Student: A phenylalanine sits in a loop of the bacterial growth inhibitor PemK, at the site this 69-residue minibinder is modelled to cover.

The target's sequence is MRRGDLVTISLPGDFGKPRPALVIQSDQFIETATVSVLLMTGTLVDAPLIRMDIVPDTDNGLRKPSQIMVDKVMTVRRDKVGEAFGRLDDKTMVSVNRALALFLGFG

The starting binder's sequence is GLRILSVKKRKIISKRNGFTNTLYTAEVDNGTIYTFTVITDENGEVVDVEYKDYMFDTLEDYLDYIRSQ

A model of the two together, with the target as the first chain:
């Protein structure tokens, strides 16, 4: 599991099905009890500062148009994180980094 | 459990790449209204239902969740 991987996560109560998330935790932190991720959604809205469009392709493994939710940073226990099913390319991750910096007030 | 009185399609939120996002409401017998999104493919088949941070495979899976509340 590496930064830029798309994984499934199980939310508290285990209601519904595991849903996709983007790993944003640095690769320098591989033994933490939790993993920091951004939630992803298929509910597409026009909010370009906090929603990033990702179109399905063979590398990312998504089955439908999706958005990264830059404002939905979550910490998930490692035992609630499924296998990586895809990965975002480096160009996209540069855009994620810029969006996170803006949202988190780095600056 | 709750009994579902109605399920209503409210509006199409978006259509992109052949997928449609549609806003729905379900009214239950205690007066609560649940608002959720149904995502359908170009054939009209439901591929996901989203409610808050949760995702469900089918509408019936989501309605069962409501009934269990």
């Amino acid at each position: 599991m590496r930064r830029g991987d798309l994984v499934t996560i199980s939310l508290p109560g285990d209601f519904g099905k595991p849903r996709p998330a983007l790993v944003i935790q640095s690769d320098q932190f591989i033994e933490t009890a939790t993993v920091s991720v951004l939630l992803m959604t298929g509910t597409l809205v026009d909010a370009p500062l906090i929603r990033m469009d990702i179109v399905p392709d063979t590398d990312n493994g998504l089955r439908k148009p999706s958005q990264i939710m830059v404002d939905k940073v979550m910490t998930v226990r490692r035992d609630k994180v499924g296998e990586a099913f895809g990965r975002l390319d480096d160009k996209t991750m540069v855009s994620v980094n810029r969006a996170l910096a803006l949202f988190l007030g780095f600056g | 459990g709750l009994r579902i009185l109605s399920v209503k399609k409210r509006k199409i939120i978006s259509k992109r790449n052949g997928f449609t996002n549609t806003l729905y409401t379900a009214e239950v017998d205690n007066g609560t209204i649940y608002t959720f999104t149904v995502i359908t493919d170009e054939n009209g088949e439901v591929v996901d239902v989203e409610y808050k941070d949760y995702m469900f495979d089918t509408l019936e899976d989501y309605l069962d969740y409501i009934r269990s509340q």

How do they meet?

Tutor: That phenylalanine, target Phe15, lies against binder Tyr54 and Tyr65. The binder's strands also reach target Lys17, the stretch from Thr41 to Leu44, and Lys64 and Pro65. All the structures and binding effects we discuss are computed predictions, not measurements.

Student: The first step is D53E. The binder's loop residue Asp53 touches target Leu39, forms a salt bridge with Lys72, and hydrogen-bonds through its backbone to Arg19. Does the variant hold on more tightly?

Tutor: Seemingly not; its predicted grip stays similar, so the starting design remains the running best. Glu53 keeps the backbone bond but trades target Leu39 and Lys72 for Leu11, perhaps an even exchange.

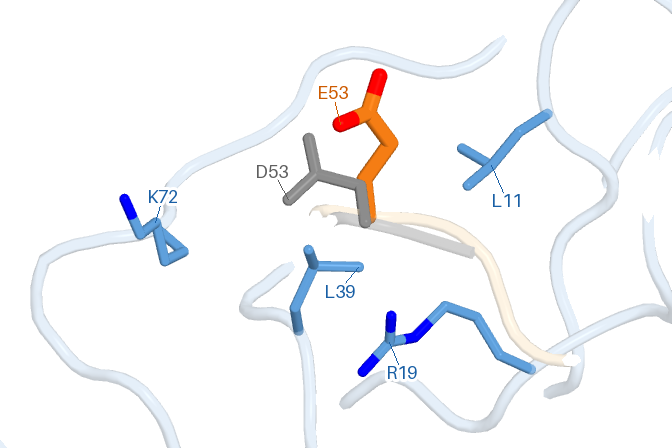
D53E is shown with the old side chain gray, the new one orange, and target Leu11, Arg19, Leu39 and Lys72 blue. Throughout, dashed lines are the polar contacts of just the one model drawn; only those that persist from model to model count as bonds in the text.

Student: Binder Asp57, also in a loop, rests against target Lys17 in a salt bridge. Will the target be bound less tightly after D57E?

Tutor: No, about equally tightly in the prediction, and Asp57 stays. Glutamate makes the same contacts, which suggests that the flexible lysine accommodates either length of acid.

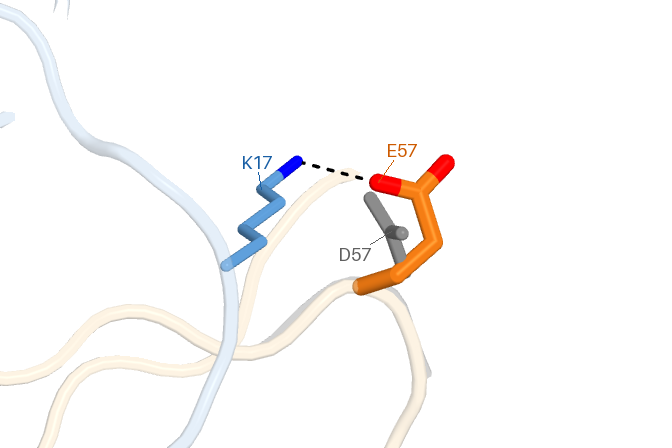
D57E is shown beside target Lys17.

Student: Asn21, on binder strand 2, hydrogen-bonds to the backbone of target Gly42 and Leu44. Is binding better after N21R, or not?

Tutor: It's predicted to be worse, so Asn21 stays. Arg21 lies against target Thr43 without those bonds, and binder Thr37 and Ile39 lose their packing. The short amide probably fits this loop in a way that long arginine cannot.

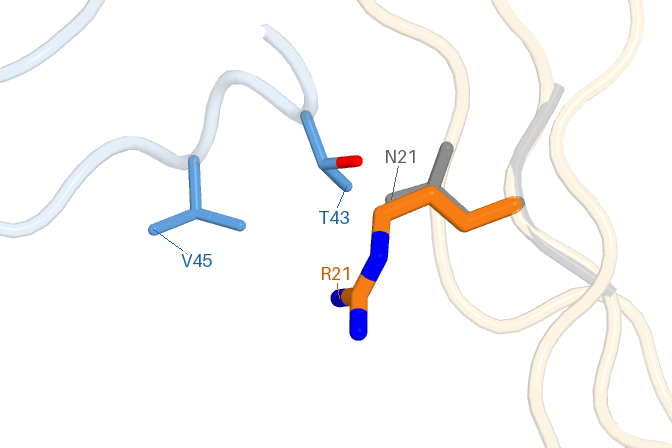
N21R is shown near target Thr43 and Val45, with the old binder laid onto the new pose.

Student: Asp48, on binder strand 4, forms salt bridges with target Lys17 and Lys64. Choose one label for D48Y: beneficial, detrimental, or neutral.

Tutor: Strongly detrimental, by prediction, and it is dropped. No reliable bound arrangement emerges, so the new contacts are unknown. Removing a negative charge between lysines is a plausible cause.

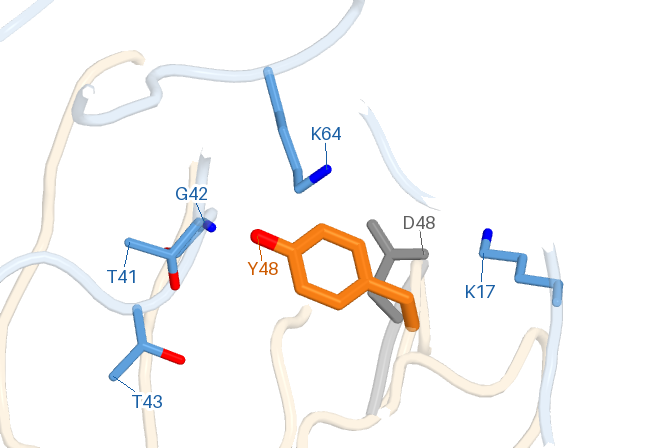
D48Y is laid onto the earlier pose, near target Lys17 and Lys64.

Student: Next come N21K and D53W together, where the binder holds the backbone of target Gly42 and Leu44 and contacts Arg19, Leu39 and Lys72. Would binding suffer?

Tutor: Yes, predicted binding would suffer badly, and neither is kept. The variant cannot be placed with confidence. Losing the asparagine's bonds or swapping an acid for a bulky ring could each matter, but this step cannot separate them.

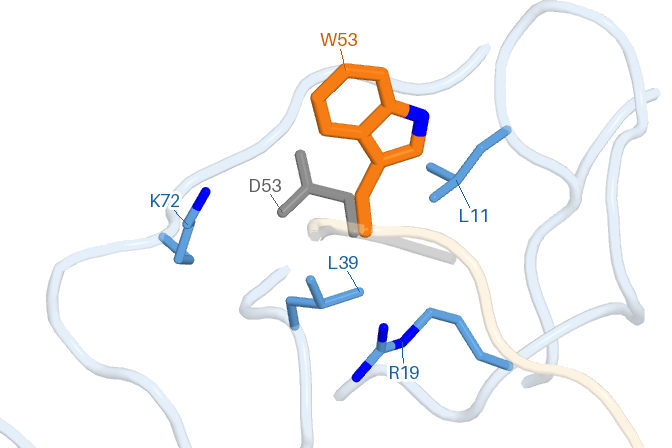
D53W is laid onto the earlier pose, near target Leu11, Arg19, Leu39 and Lys72.

Student: Binder Ile13, on strand 1, only grazes target Thr43 and Leu44, while Thr40, on binder strand 3, has no lasting contact. Tell me plainly whether I13M with T40S helps or harms.

Tutor: It helps predicted binding, and both enter the running best. Neither new residue steadily touches the target, so the contacts don't explain the gain, and neither can take the credit alone.

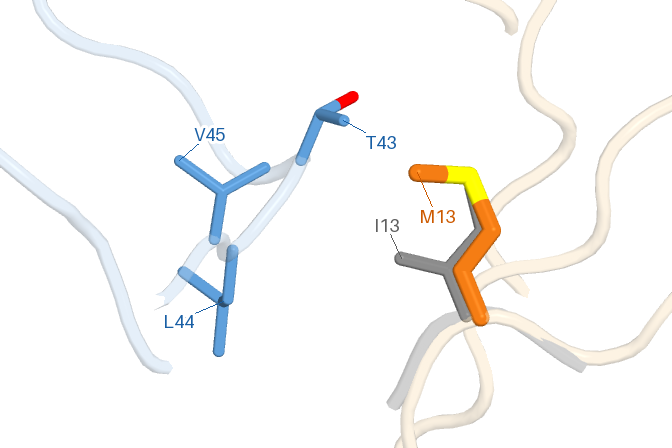
I13M is shown near target Thr43, Leu44 and Val45.

Student: Phe19, on binder strand 2, lies against target Lys64 and Pro65. Does the F19Y variant hold on more tightly?

Tutor: Seemingly not; its modelled grip loosens, and Phe19 stays. Tyrosine touches the same residues, leaving the cause unclear. Its hydroxyl may give up water without gaining a partner.

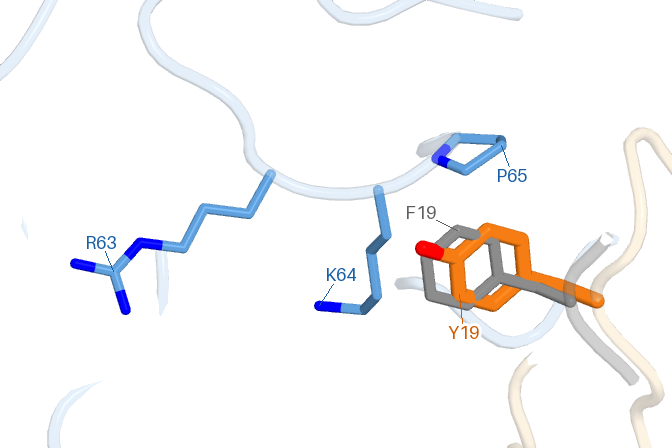
F19Y is shown with target Arg63, Lys64 and Pro65.

Student: Phe56, on binder strand 5, rests on target Gly16. Will the target be bound less tightly after F56L?

Tutor: Yes, far less tightly by prediction, so Phe56 stays. Leucine touches target Phe15 as well as Gly16, while binder Asn21 loses its bond to target Leu44. That hardly explains so large a drop, though the flat ring may help seat the binder.

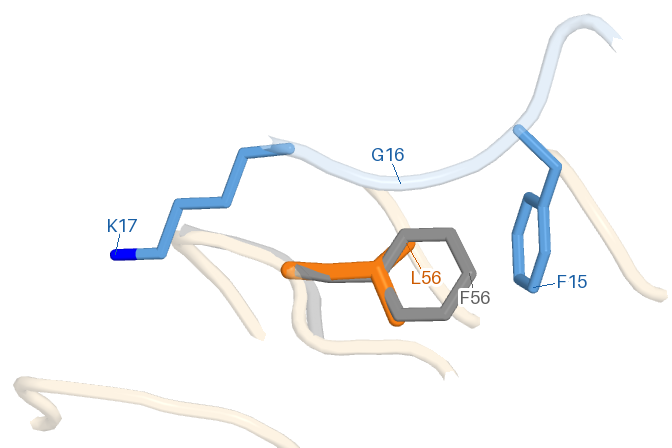
F56L is shown with target Phe15, Gly16 and Lys17.

Student: Back at binder Asp48, paired with target Lys17 and Lys64, is binding better after D48S, or not?

Tutor: It's computed to be much worse, and serine is set aside. The complex has no dependable pose. Since serine is small, lost charge explains this and the tyrosine result better than crowding does.

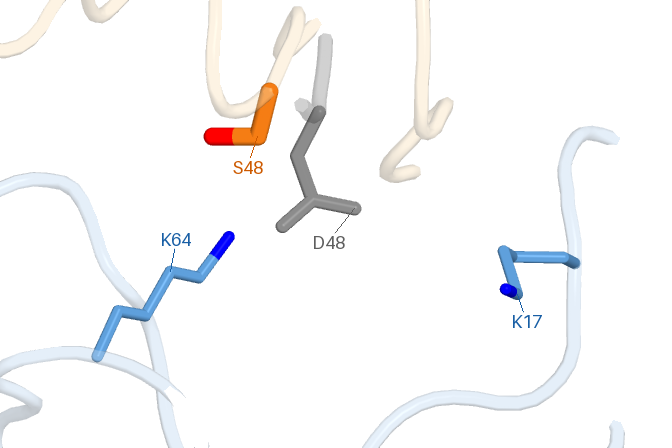
D48S is shown with target Lys17 and Lys64.

Student: D48W replaces the same lysine-paired aspartate. Is that beneficial, detrimental, or neutral?

Tutor: Severely detrimental in the prediction, again without a trustworthy placement, so Asp48 stays. Tyrosine, serine and tryptophan differ in size but all lack the charge, which points to the salt bridges.

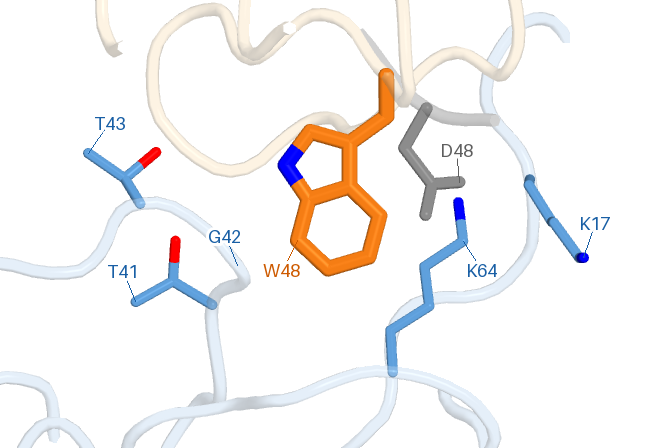
D48W is shown with target Lys17, Thr41, Gly42, Thr43 and Lys64.

Student: On binder strand 5, Tyr54 touches target Leu11 and Phe15 and bonds to Pro12's backbone. Binder Met55 pairs backbones with target Lys17 and lies against it, Arg19 and Pro20. If Y54R and M55L were made, would binding suffer?

Tutor: No, it is expected to hold about steady, and the running best is unchanged. Arg54 keeps target Leu11 and Pro12 and now bonds to Phe15's backbone, while Leu55 loses only Pro20. Binder Phe56 and Ser68 gain contact with target Phe15, but binder Glu50 and Asp53 lose some interactions. Gains and losses may cancel.

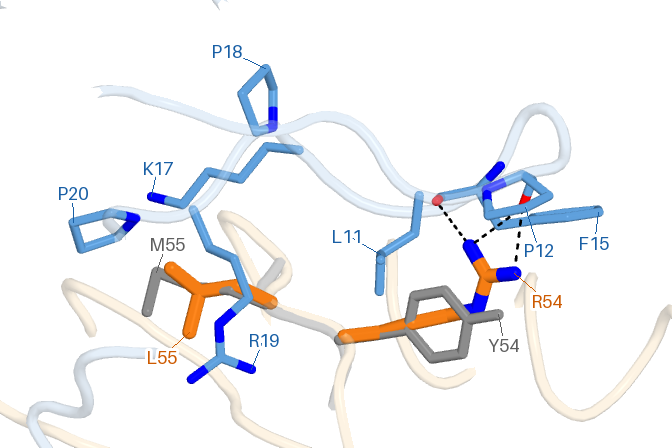
Y54R and M55L are shown with target Leu11, Pro12, Phe15, Lys17, Arg19 and Pro20.

Student: Does M55R, replacing that methionine against target Lys17, Arg19 and Pro20, help or harm?

Tutor: It harms predicted binding, so Met55 stays. Arg55 keeps the backbone pairing and Arg19 contact and bonds to target Pro18's backbone, but no longer rests against Lys17 or Pro20. Binder Asp48 and Asp57 also lose their salt bridges to target Lys17. Another positive charge probably disturbs this basic patch.

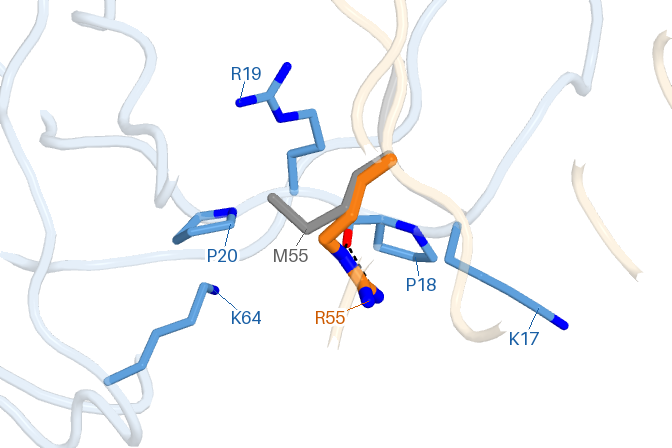
M55R is shown with target Lys17, Pro18, Arg19, Pro20 and Lys64.

Student: Thr37, on binder strand 3, sits against target Thr43. Does the T37V variant grip more tightly?

Tutor: Seemingly yes; predicted binding improves, and Val37 joins the running best. It touches the same threonine. Valine has a similar shape with a methyl in place of the hydroxyl, so it may be easier to bury.

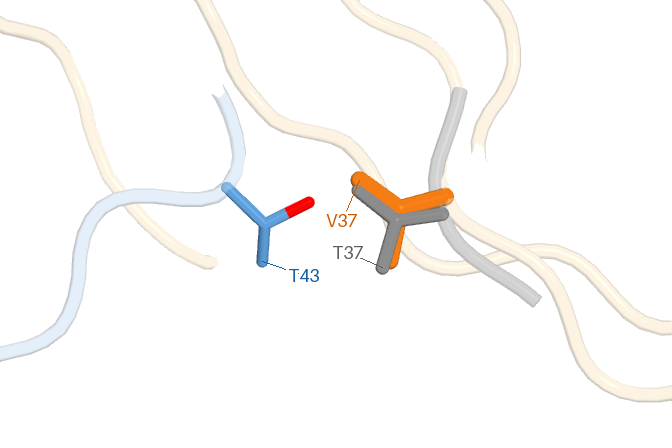
T37V is shown beside target Thr43.

Student: Glu50, on binder strand 4, pairs with target Arg19 and hydrogen-bonds to Thr41, Thr43 and Gly42's backbone. Binder Asn21 holds the backbone of that same loop. Will the target be bound less tightly after N21T with E50Q?

Tutor: Yes, much less tightly, the prediction says, and both are dropped. No convincing pose emerges. Even these modest replacements may break the polar network around target Gly42, though their separate shares are unknown.

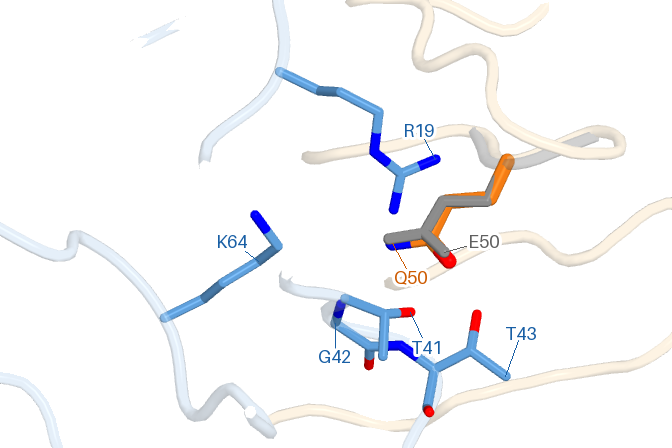
E50Q is laid onto the earlier pose, near target Arg19, Thr41, Gly42 and Thr43.

Student: E50I with M55L changes that networked glutamate and the methionine against target Lys17, Arg19 and Pro20. Is binding better, or not?

Tutor: It's predicted to be far worse, with no settled placement, so neither is kept. Leu55 is tolerated alongside Y54R, so suspicion falls on isoleucine, whose side chain cannot hydrogen-bond. Still, no variant tests it alone.

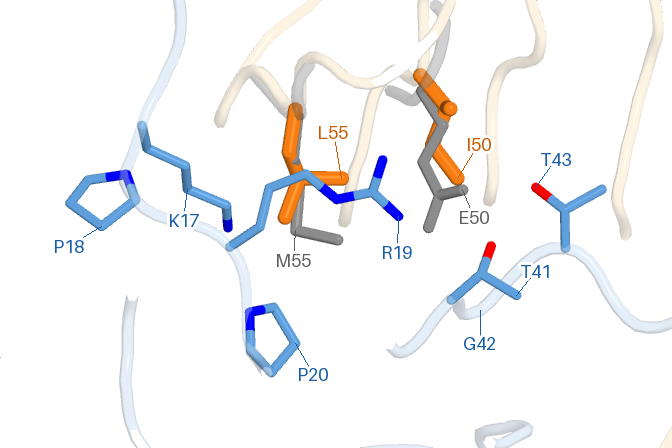
E50I and M55L are shown with target Lys17, Arg19, Pro20, Thr41 and Thr43.

Student: Arg16, on binder strand 1, touches target Leu44 and forms a salt bridge with the target's own Asp53. Which label fits R16W: beneficial, detrimental, or neutral?

Tutor: Detrimental, as modelled, so Arg16 stays. Tryptophan touches target Leu44 and Pro65, but the added packing apparently does not repay the lost salt bridge.

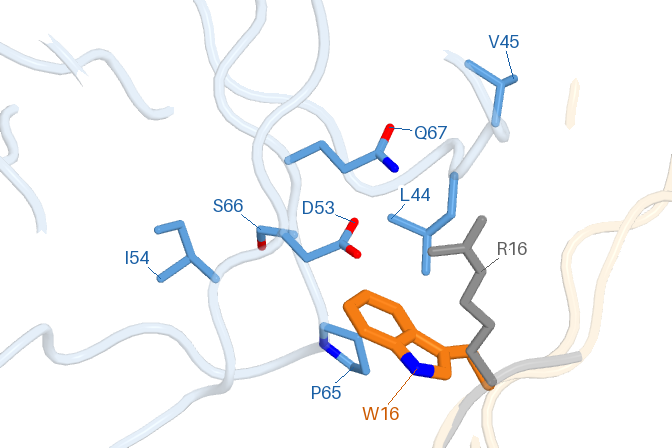
R16W is shown with target Leu44, Asp53 and Pro65.

Student: Asn17, in a binder loop, touches target Pro65. If N17Y were made, would binding suffer?

Tutor: No, predicted binding would actually improve, and Tyr17 enters the running best. It lies against target Leu44, Asp53, Val55 and Pro65 and hydrogen-bonds to that aspartate. A ring tipped with a hydroxyl seems to suit a nonpolar patch bordered by an acid.

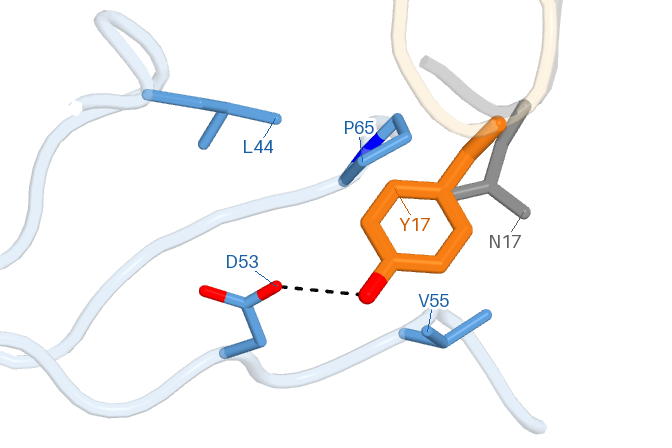
N17Y is shown with target Leu44, Asp53, Val55 and Pro65.

Student: Y17L with F19D replaces that tyrosine and the binder phenylalanine against target Lys64 and Pro65. Plainly, does the pair help or harm?

Tutor: It harms computed binding, and both rings stay. Leu17 loses target Val55 and the hydrogen bond, while Asp19 touches only Pro65, forming no salt bridge with Lys64. Reduced coverage is a likely cause, though either replacement could be responsible.

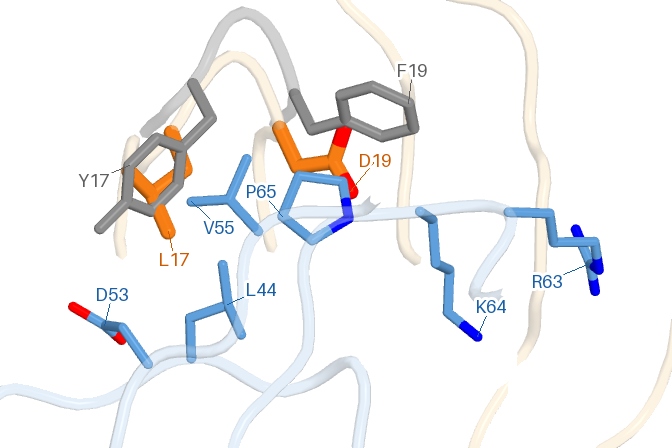
Y17L and F19D are shown with target Leu44, Asp53, Val55, Lys64 and Pro65.

Student: Which design comes out best overall?

Tutor: The one carrying I13M, N17Y, T37V and T40S. It is predicted to bind far better than the start, with a confidently modelled interface.

Its sequence is GLRILSVKKRKIMSKRYGFTNTLYTAEVDNGTIYTFVVISDENGEVVDVEYKDYMFDTLEDYLDYIRSQ

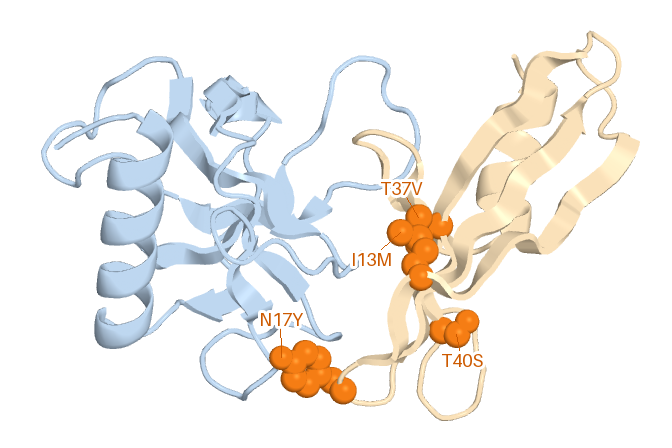
The final complex is shown with the target pale blue, the binder pale orange, and side chains that differ from the start as orange spheres.

Student: So what does this target want from a binder?

Tutor: The predictions favor a precise polar center. Binder Asp48 supplies an acid between target Lys17 and Lys64, and binder Asn21 a short amide for the backbone of target Gly42 and Leu44. Binder Glu50 also appears important, bonding to target Thr41 and Thr43, although it is only ever replaced alongside another residue.

Around that center, they favor binder Tyr17 over the patch at target Val55, Phe19 against target Pro65, and Phe56 against target Gly16. They also prefer nonpolar Val37 beside target Thr43, positive Arg16 opposite target Asp53, and an uncharged side chain at binder position 55, where the backbones pair. Binder positions 53 and 57 accept either acid.

They disfavor removing the charge at binder position 48 or 16, putting arginine at 21 or 55, adding a hydroxyl at 19, and trading the ring at 56 for leucine.